Side-chain replacements in a nanobody against a bacterial pyruvate/ketoisovalerate oxidoreductase catalytic domain-containing protein

The surface covered by the nanobody comprised the end of a helix, the short loop and strand that follow it, and part of a helix from later in the chain. It belonged to the target, a bacterial pyruvate/ketoisovalerate oxidoreductase catalytic domain-containing protein.

Target sequence: MTRTELTIAGVGGQGSILAGTVLGSAAVTYDGKYAVQTQAYSSELRGGYAATWVVVSDEPVVFPRVTRPDILMAQAQDSINRFSHTLKPDGILIVDSDMVPTPPDNIGHIFRIPATSIARNRLKAPVTANIIMLGALCRVRRVVSREALEKAIVDAVSKEQEQLNLDAFNLGFEAVREPMD

Starting nanobody (VHH) sequence: EVQLVESGGGVVQPGGSLRLSCAASGFTDRIVLMYWYRQAAGIERELIASINRIGSTKYVDSVKGRFTISRDNSENTMYLQMNSLRAEDTGLYYCTAGTAINEGGITKRLEDYWGQGTLVTVSS

Co-folded model of the target and the binder:
Amino acid sequence: MTRTELTIAGVGGQGSILAGTVLGSAAVTYDGKYAVQTQAYSSELRGGYAATWVVVSDEPVVFPRVTRPDILMAQAQDSINRFSHTLKPDGILIVDSDMVPTPPDNIGHIFRIPATSIARNRLKAPVTANIIMLGALCRVRRVVSREALEKAIVDAVSKEQEQLNLDAFNLGFEAVREPMD
Amino acid sequence: EVQLVESGGGVVQPGGSLRLSCAASGFTDRIVLMYWYRQAAGIERELIASINRIGSTKYVDSVKGRFTISRDNSENTMYLQMNSLRAEDTGLYYCTAGTAINEGGITKRLEDYWGQGTLVTVSS
């Protein structure tokens, strides 16, 4: 029985909430698991943050609230400032290293992915950084299968953008050399 | 709604084989997971095998290596190939479908659907 709590966060326009939605859809639609997602925007708080909280479980989710996430995936320094303290002590931090210049020094499992540089320079498509981060997540910890995430990405984008986003996912996956599992 | 119809049960000698089928109809696009359960007399139903939409399978230890779950790409039909059957495999075998829906971009599980069962008897 496995329950994983995730916080995925960035600033508006980085697609952090979409990444969470893709993860939840992959879990339910393709891996036959359960998932719950909640989200917040800066409209409650002054500033430009966007965050989503996702629970993925092999069992029905009775308690849907993320309180101490197992994984924080951060696309912006502001997300670290807001959420790094919520990460459980042995939790995993995955950051876009191009957008998080000063990651915390007290997290034992940190993965730094140059997702913005990859998206901009390799793919010429800066908007794909969120999918690159999702590829890295998939490699770091198999919360859902790679195949499930690829199919959920295809579902979430236009037909014209399918290959671009699959390429982004693969580049993120391959950017991680030493996964947790 | 989803309807599930099992077939292929029967009487077989120990060491024999049977192939069960489960045909799904109705809102089959909602099916995200399919399972086989079995129930021996006086015992609770036991999950024995499952297959998800991408073809990944799981088995309970007592059937690993003897039973194979599969699905037909062209039809909404799931199979359970049962080999090296033993007396302990006797029971009522149920097909079950886990379903989900996408509302407003969010995908969530719904209730599972059950077939009526097909009887497998292993006796000498």

All structures and changes in binding described here were computed, not measured. Residues were numbered sequentially along each chain, not by an antibody scheme. Every replacement was made in the binder, and each variant was compared with its parent, the best design up to that point.

Trial 1 made the replacements V32A/R109F. Binder V32 in CDR1 rested on target T29, while binder R109 in CDR3 lay against target V28 and Y34 and hydrogen-bonded to the backbone of target G32. The variant was expected to fall far short of the parent in binding, and it could not be placed reliably on the target. Alanine offers less packing surface and phenylalanine's side chain cannot donate a hydrogen bond, so either could have been responsible.

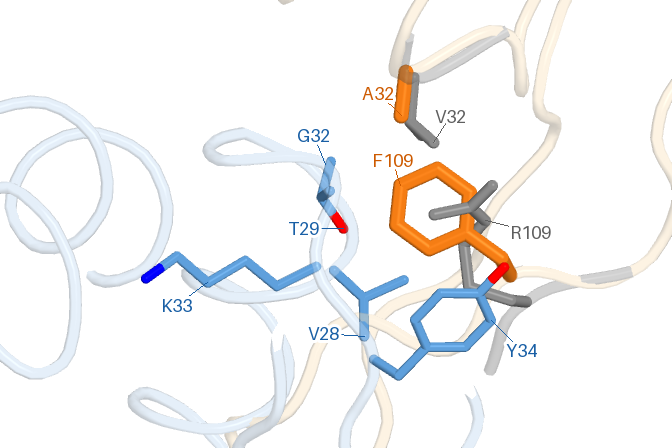
V32A/R109F laid onto the parent's pose, with old side chains in gray, new ones in orange, and target residues including V28, T29, G32 and Y34 in blue. Only one of the repeated predictions is pictured each time, with dashes for its possible hydrogen bonds; some don't hold up in repeat predictions, and the text doesn't count them.

Trial 2 introduced V32T/K108F, changing the valine on target T29 and a CDR3 lysine that only grazed target V28. Predicted engagement of the target waned sharply, and no dependable complex emerged. A hydroxyl in a nonpolar contact or a bulky ring at the interface edge may have interfered.

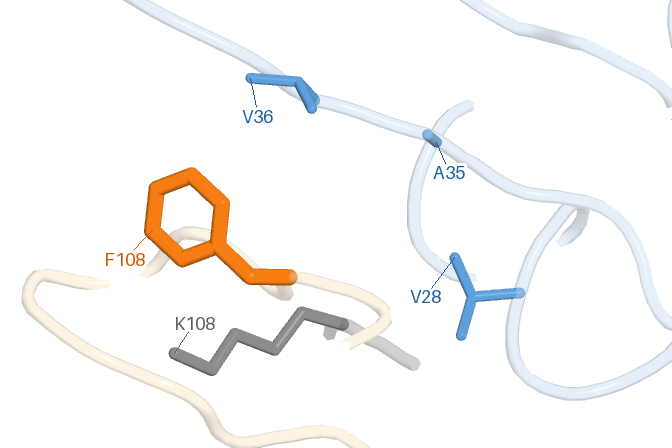
Binder K108F beside target V28, A35 and V36.

Trial 3 tested N52Y/T107F. Binder N52 in CDR2 contacted target D31, and binder T107 in CDR3 sat against the target helix at S25 and V28. In silico, affinity declined steeply relative to the parent. The binding mode became uncertain, perhaps because at least one of these sites lacked room for an aromatic ring.

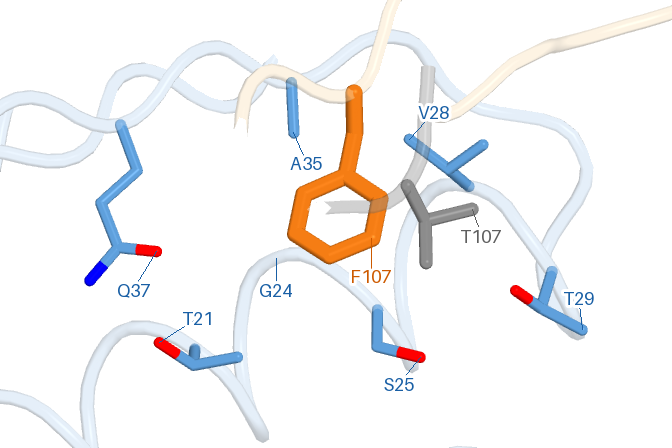
Binder T107F with nearby target residues, including S25, V28 and Q37.

Trial 4 applied V32H/L33I to adjacent CDR1 residues, which touched target T29 and G32, respectively. The binder's modelled hold on the target loosened greatly. No trustworthy arrangement was obtained, and this trial alone could not apportion the loss between the replacements.

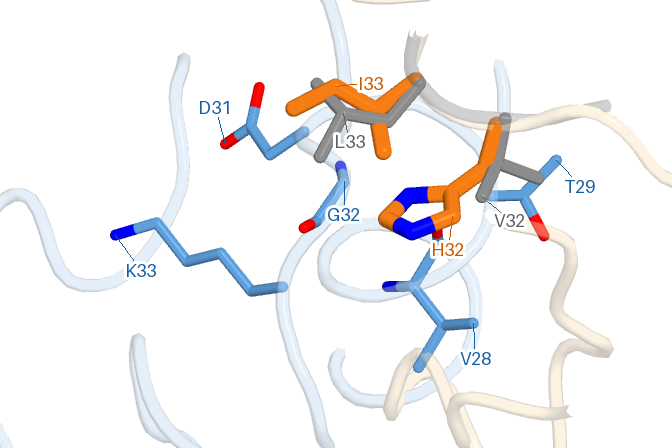
V32H/L33I superimposed on the parent's pose, near target T29, D31 and G32.

Trial 5 combined I54W/T107N. Binder I54 in CDR2 bridged the target helices, touching Y30, E147 and K151, while binder T107 met target S25 and V28. In terms of predicted binding, the pair was a large step backward, leaving no well-defined interface. Both replacements removed a compact, β-branched side chain, so a poorer fit at either site was plausible.

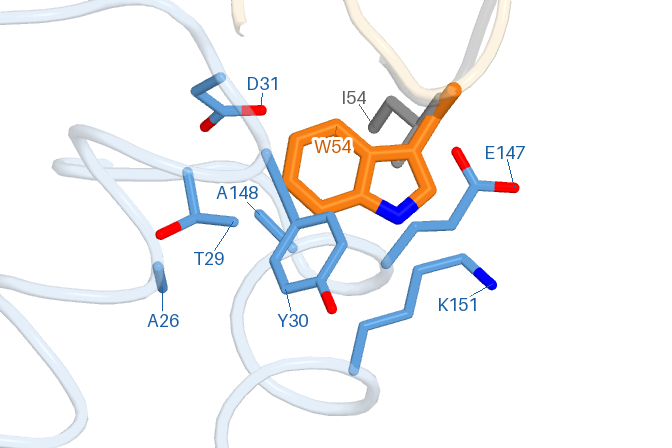
I54W laid onto the parent's pose, among target residues including Y30, E147, A148 and K151.

Trial 6 examined V32H alone, at the contact with target T29. With this replacement, binding was predicted to go down sharply, and the nanobody had no reliable placement. Histidine here was therefore enough to account for the loss in trial 4. Its larger, polar ring probably fitted poorly where valine had met the helix.

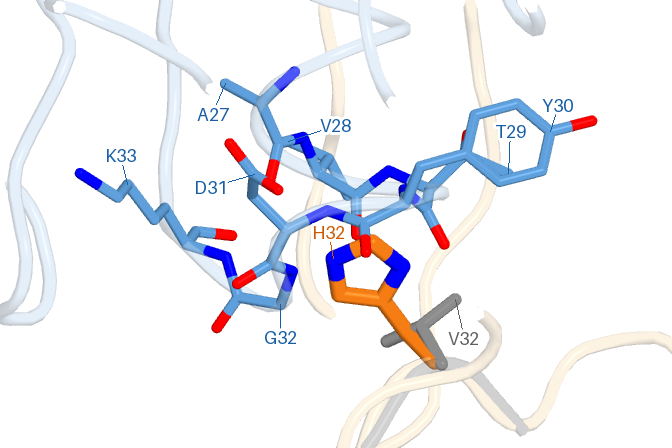
V32H overlaid on the parent's pose, with the target segment from A27 to K33.

Trial 7 made the replacement N52T, where asparagine had lain against target D31. The variant was expected to surpass the parent in binding. Threonine kept the same packing partner, so that contact did not explain the gain, although its β-branched shape may have steadied CDR2. N52T was carried forward.

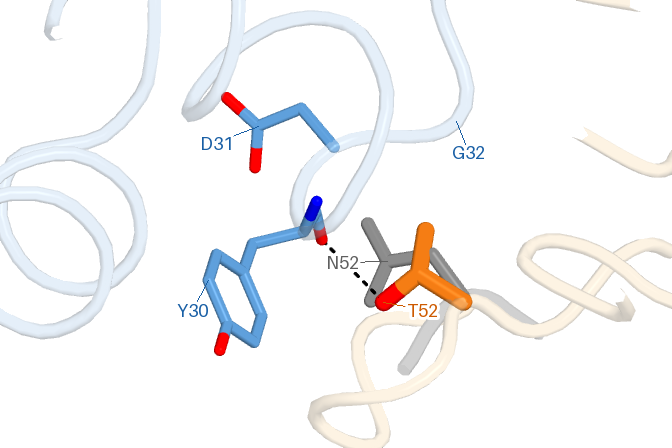
Binder N52T next to target Y30, D31 and G32.

Trial 8 introduced R109D. In the new parent, this arginine lay against target V28 and Y34 and hydrogen-bonded to both Y34 and the G32 backbone. Computed engagement waned severely, and no credible complex remained. Aspartate is short and negatively charged, and presumably could supply neither arginine's reach nor its hydrogen-bond donors.

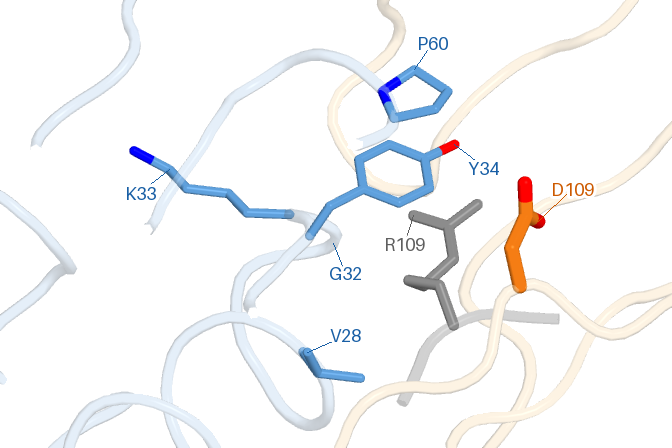
Binder R109D with target V28, G32, K33, Y34 and P60.

Trial 9 tested L33H/R53S. Binder L33 covered target G32, and binder R53 in CDR2 leaned on target T29 and Y30. In silico, affinity fell far below that of the parent, and the binding geometry was unresolved. A polar ring over the glycine or the shortening of arginine to serine could each have cost packing.

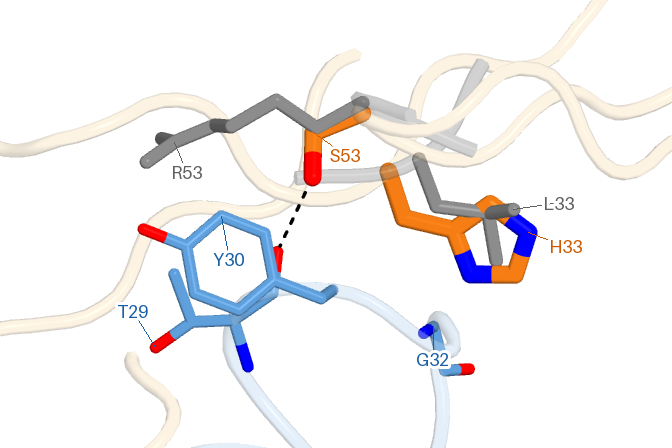
Binder L33H/R53S beside target T29, Y30 and G32.

Trial 10 paired V32T/R109W, altering the contact with target T29 and the arginine's interactions with target V28, G32 and Y34. The predicted hold on the target loosened markedly, with no settled orientation for the binder. Tryptophan's rigid ring may have been unable to follow arginine's path, but V32T, also present in trial 2, could equally have contributed.

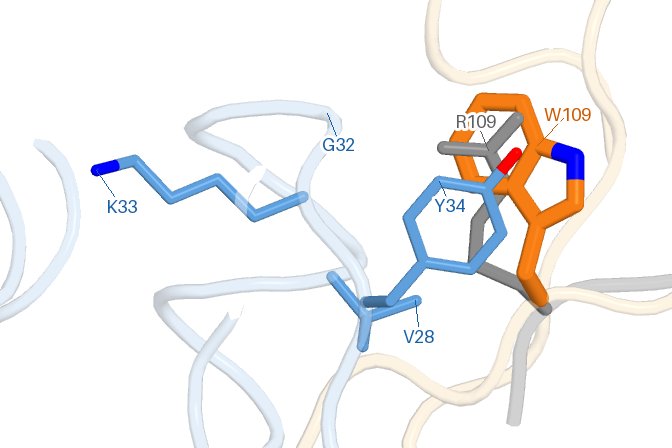
R109W placed on the parent's pose, with target V28, G32, K33 and Y34.

Trial 11 examined L33I alone, at the leucine covering target G32. In terms of predicted binding, it was an improvement over the parent. Isoleucine touched the same glycine; because glycine leaves the backbone exposed, moving the side-chain branch may have given a closer fit there. This replacement had shared in the loss of trial 4, showing how a harmful partner can conceal a useful change. The parent now carried L33I/N52T.

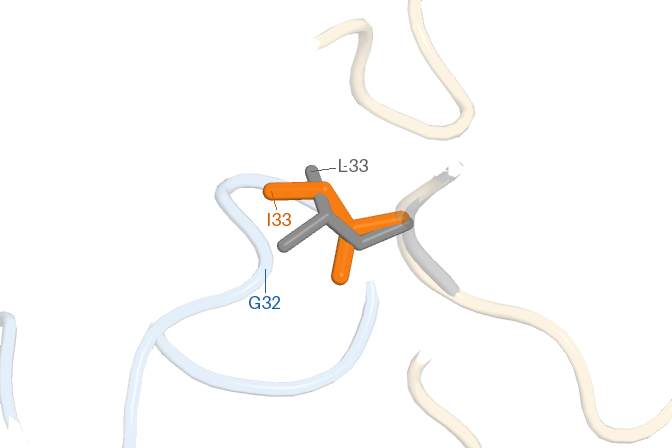
Binder L33I opposite target G32.

Trial 12 introduced R53L/K108T. In this parent, binder R53 rested on target Y30 and binder K108 brushed target V28. With both replacements, binding was predicted to stay about flat. Leucine retained the Y30 contact, and threonine only skimmed target V28 and A35. Elsewhere, binder R30 gained contact with target T29 and binder T107 hydrogen-bonded to target S25, without net benefit. Neither positive charge appeared essential, and the parent was retained.

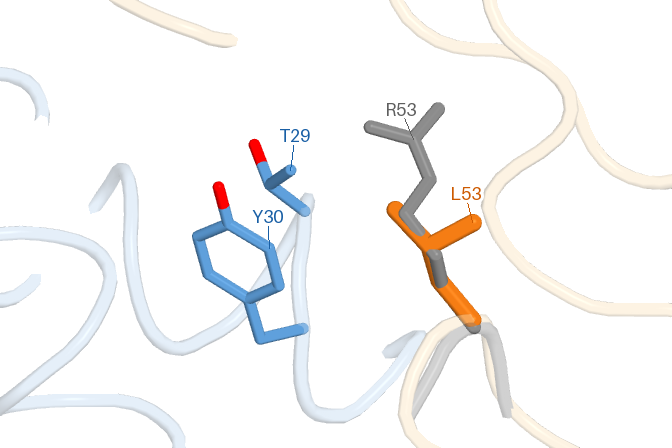
Binder R53L beside target T29 and Y30.

Trial 13 made the replacement I33P, at the contact with target G32. The variant was expected to bind far less well than the parent, and its position on the target was uncertain. Proline restricts the backbone and lacks an amide hydrogen, so it may have distorted CDR1.

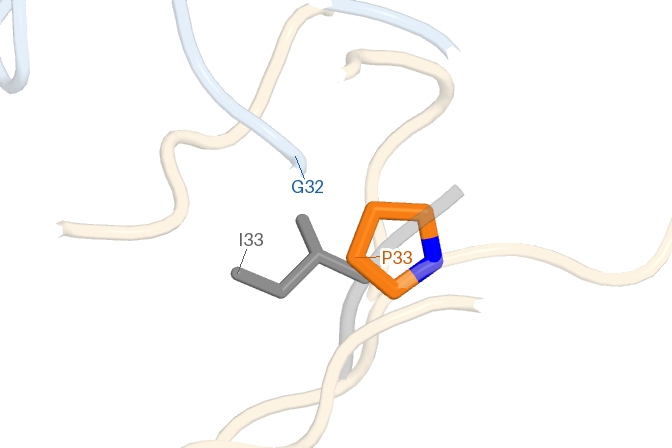
I33P laid onto the parent's pose, with target G32.

Trial 14 tested R53H, where arginine lay against target Y30. Modelled engagement waned greatly. Histidine still touched Y30, and binder T107 gained a hydrogen bond to target S25, but the parent's hydrogen bond from binder T52 to the target Y30 backbone was lost. Since leucine had been tolerated in trial 12, disturbance of the neighboring residue by the ring was a likelier cause than loss of charge.

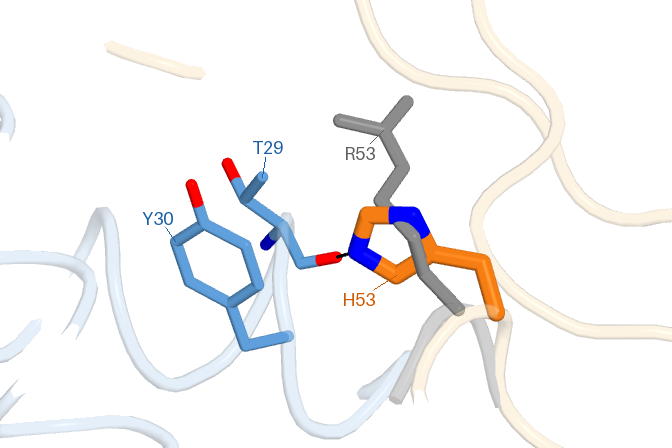
Binder R53H with target T29 and Y30.

Trial 15 applied R109Y to the arginine that spanned target V28, G32 and Y34. In silico, affinity declined sharply, and no reliable complex was found. Tyrosine can pack and donate a hydrogen bond, but its stiff ring probably could not reproduce the geometry of a flexible chain ending in a guanidinium group.

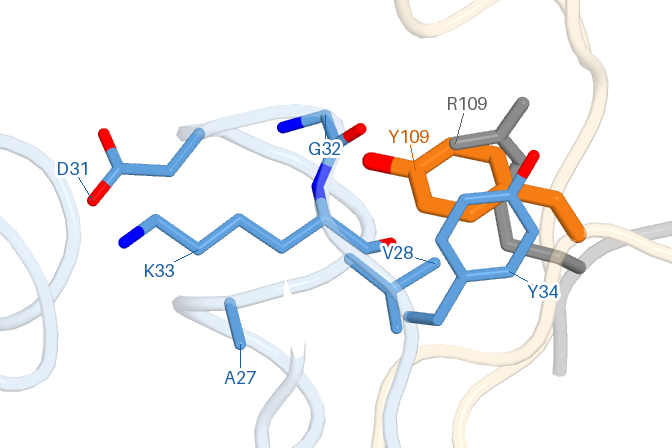
R109Y superimposed on the parent's pose, near target V28, G32 and Y34.

Trial 16 combined Y35W/R109Q. Binder Y35 in CDR1 made only glancing contact with target G32 and Y34, both hydrogen-bond partners of binder R109. For predicted binding, this was a major step backward, and the interface could not be defined. Glutamine's shorter reach was a plausible cause, although the added bulk of tryptophan was not tested separately.

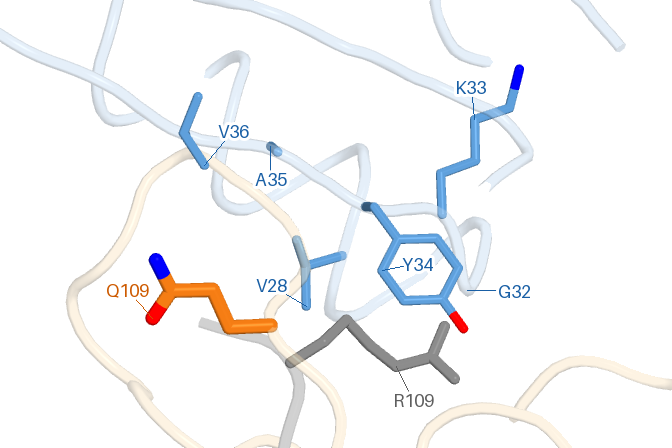
R109Q overlaid on the parent's pose, with target V28 and the segment from G32 to V36.

Trial 17 introduced R109K, keeping the positive charge at the site contacting target V28, G32 and Y34. Binding was computed to go down steeply. Lysine still lay against V28 and Y34 but made neither of arginine's hydrogen bonds. The nanobody also shifted, and binder T52 lost its bond to the target Y30 backbone. Charge and a long chain thus seemed insufficient, suggesting that the guanidinium group helped to fix the binder's orientation.

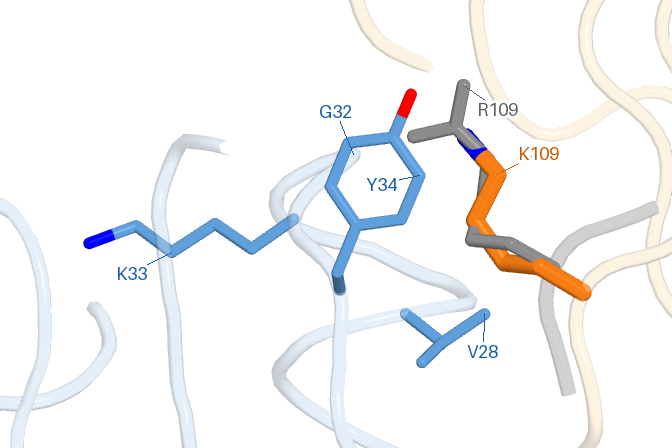
Binder R109K beside target V28, G32, K33 and Y34.

Trial 18 tested G55D/N102K, at CDR2 and CDR3 positions that had no persistent contact with the target. The variant was expected to surpass the parent in binding. Neither new side chain touched the target consistently, so the contacts did not explain the gain. Effects on loop shape or longer-range electrostatics were possible, but neither replacement could be credited individually. Both were kept.

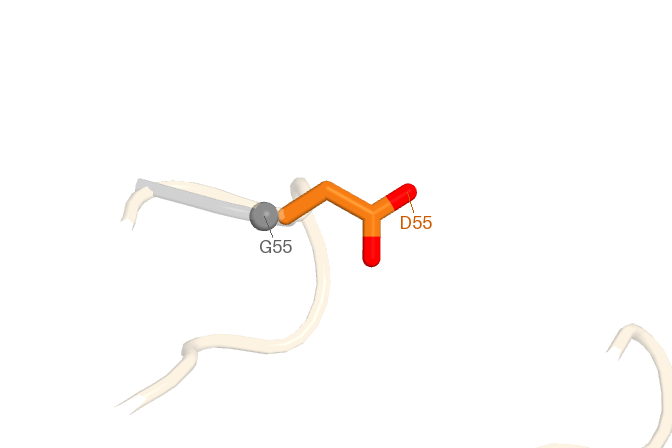
Binder G55D, with no target residue near enough to be drawn.

The best design overall carried L33I/N52T/G55D/N102K. It was predicted to bind far better than the starting nanobody, and its interface was modelled with confidence.

Final nanobody sequence: EVQLVESGGGVVQPGGSLRLSCAASGFTDRIVIMYWYRQAAGIERELIASITRIDSTKYVDSVKGRFTISRDNSENTMYLQMNSLRAEDTGLYYCTAGTAIKEGGITKRLEDYWGQGTLVTVSS

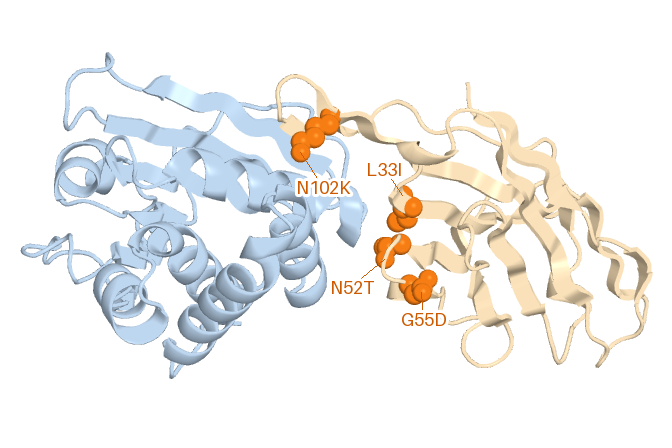
The whole final complex, with the target in pale blue, the binder in pale orange, and side chains that differ from the start as orange spheres.

For this target, the predictions favored a binder that fitted closely around the helix end and adjoining loop and hydrogen-bonded to their exposed backbone. The clearest preference was for arginine at binder position 109, lying against target V28 and Y34 and bonding to Y34 and the G32 backbone. Compact, β-branched side chains were favored nearby: binder V32 on target T29, binder I33 on target G32, and binder T52 against target D31 with a hydrogen bond to the target Y30 backbone. Binder position 53 appeared to suit an aliphatic stretch against target Y30, supplied by arginine or, alongside K108T, by leucine.

The interface was completed by binder I54 against target Y30, E147 and K151, binder T107 against target S25 and V28, and binder I106 against target Q37. Preferences there were less certain, because I54 and T107 were changed only in paired replacements and I106 was never varied. Away from direct contact, binder D55 and K102 were favored as a pair. The predictions argued against histidine at binder positions 32 and 53, proline at 33, and every substitute tried at 109, even lysine. Every variant that introduced an aromatic ring at the interface also fared much worse, although many of these carried a second replacement.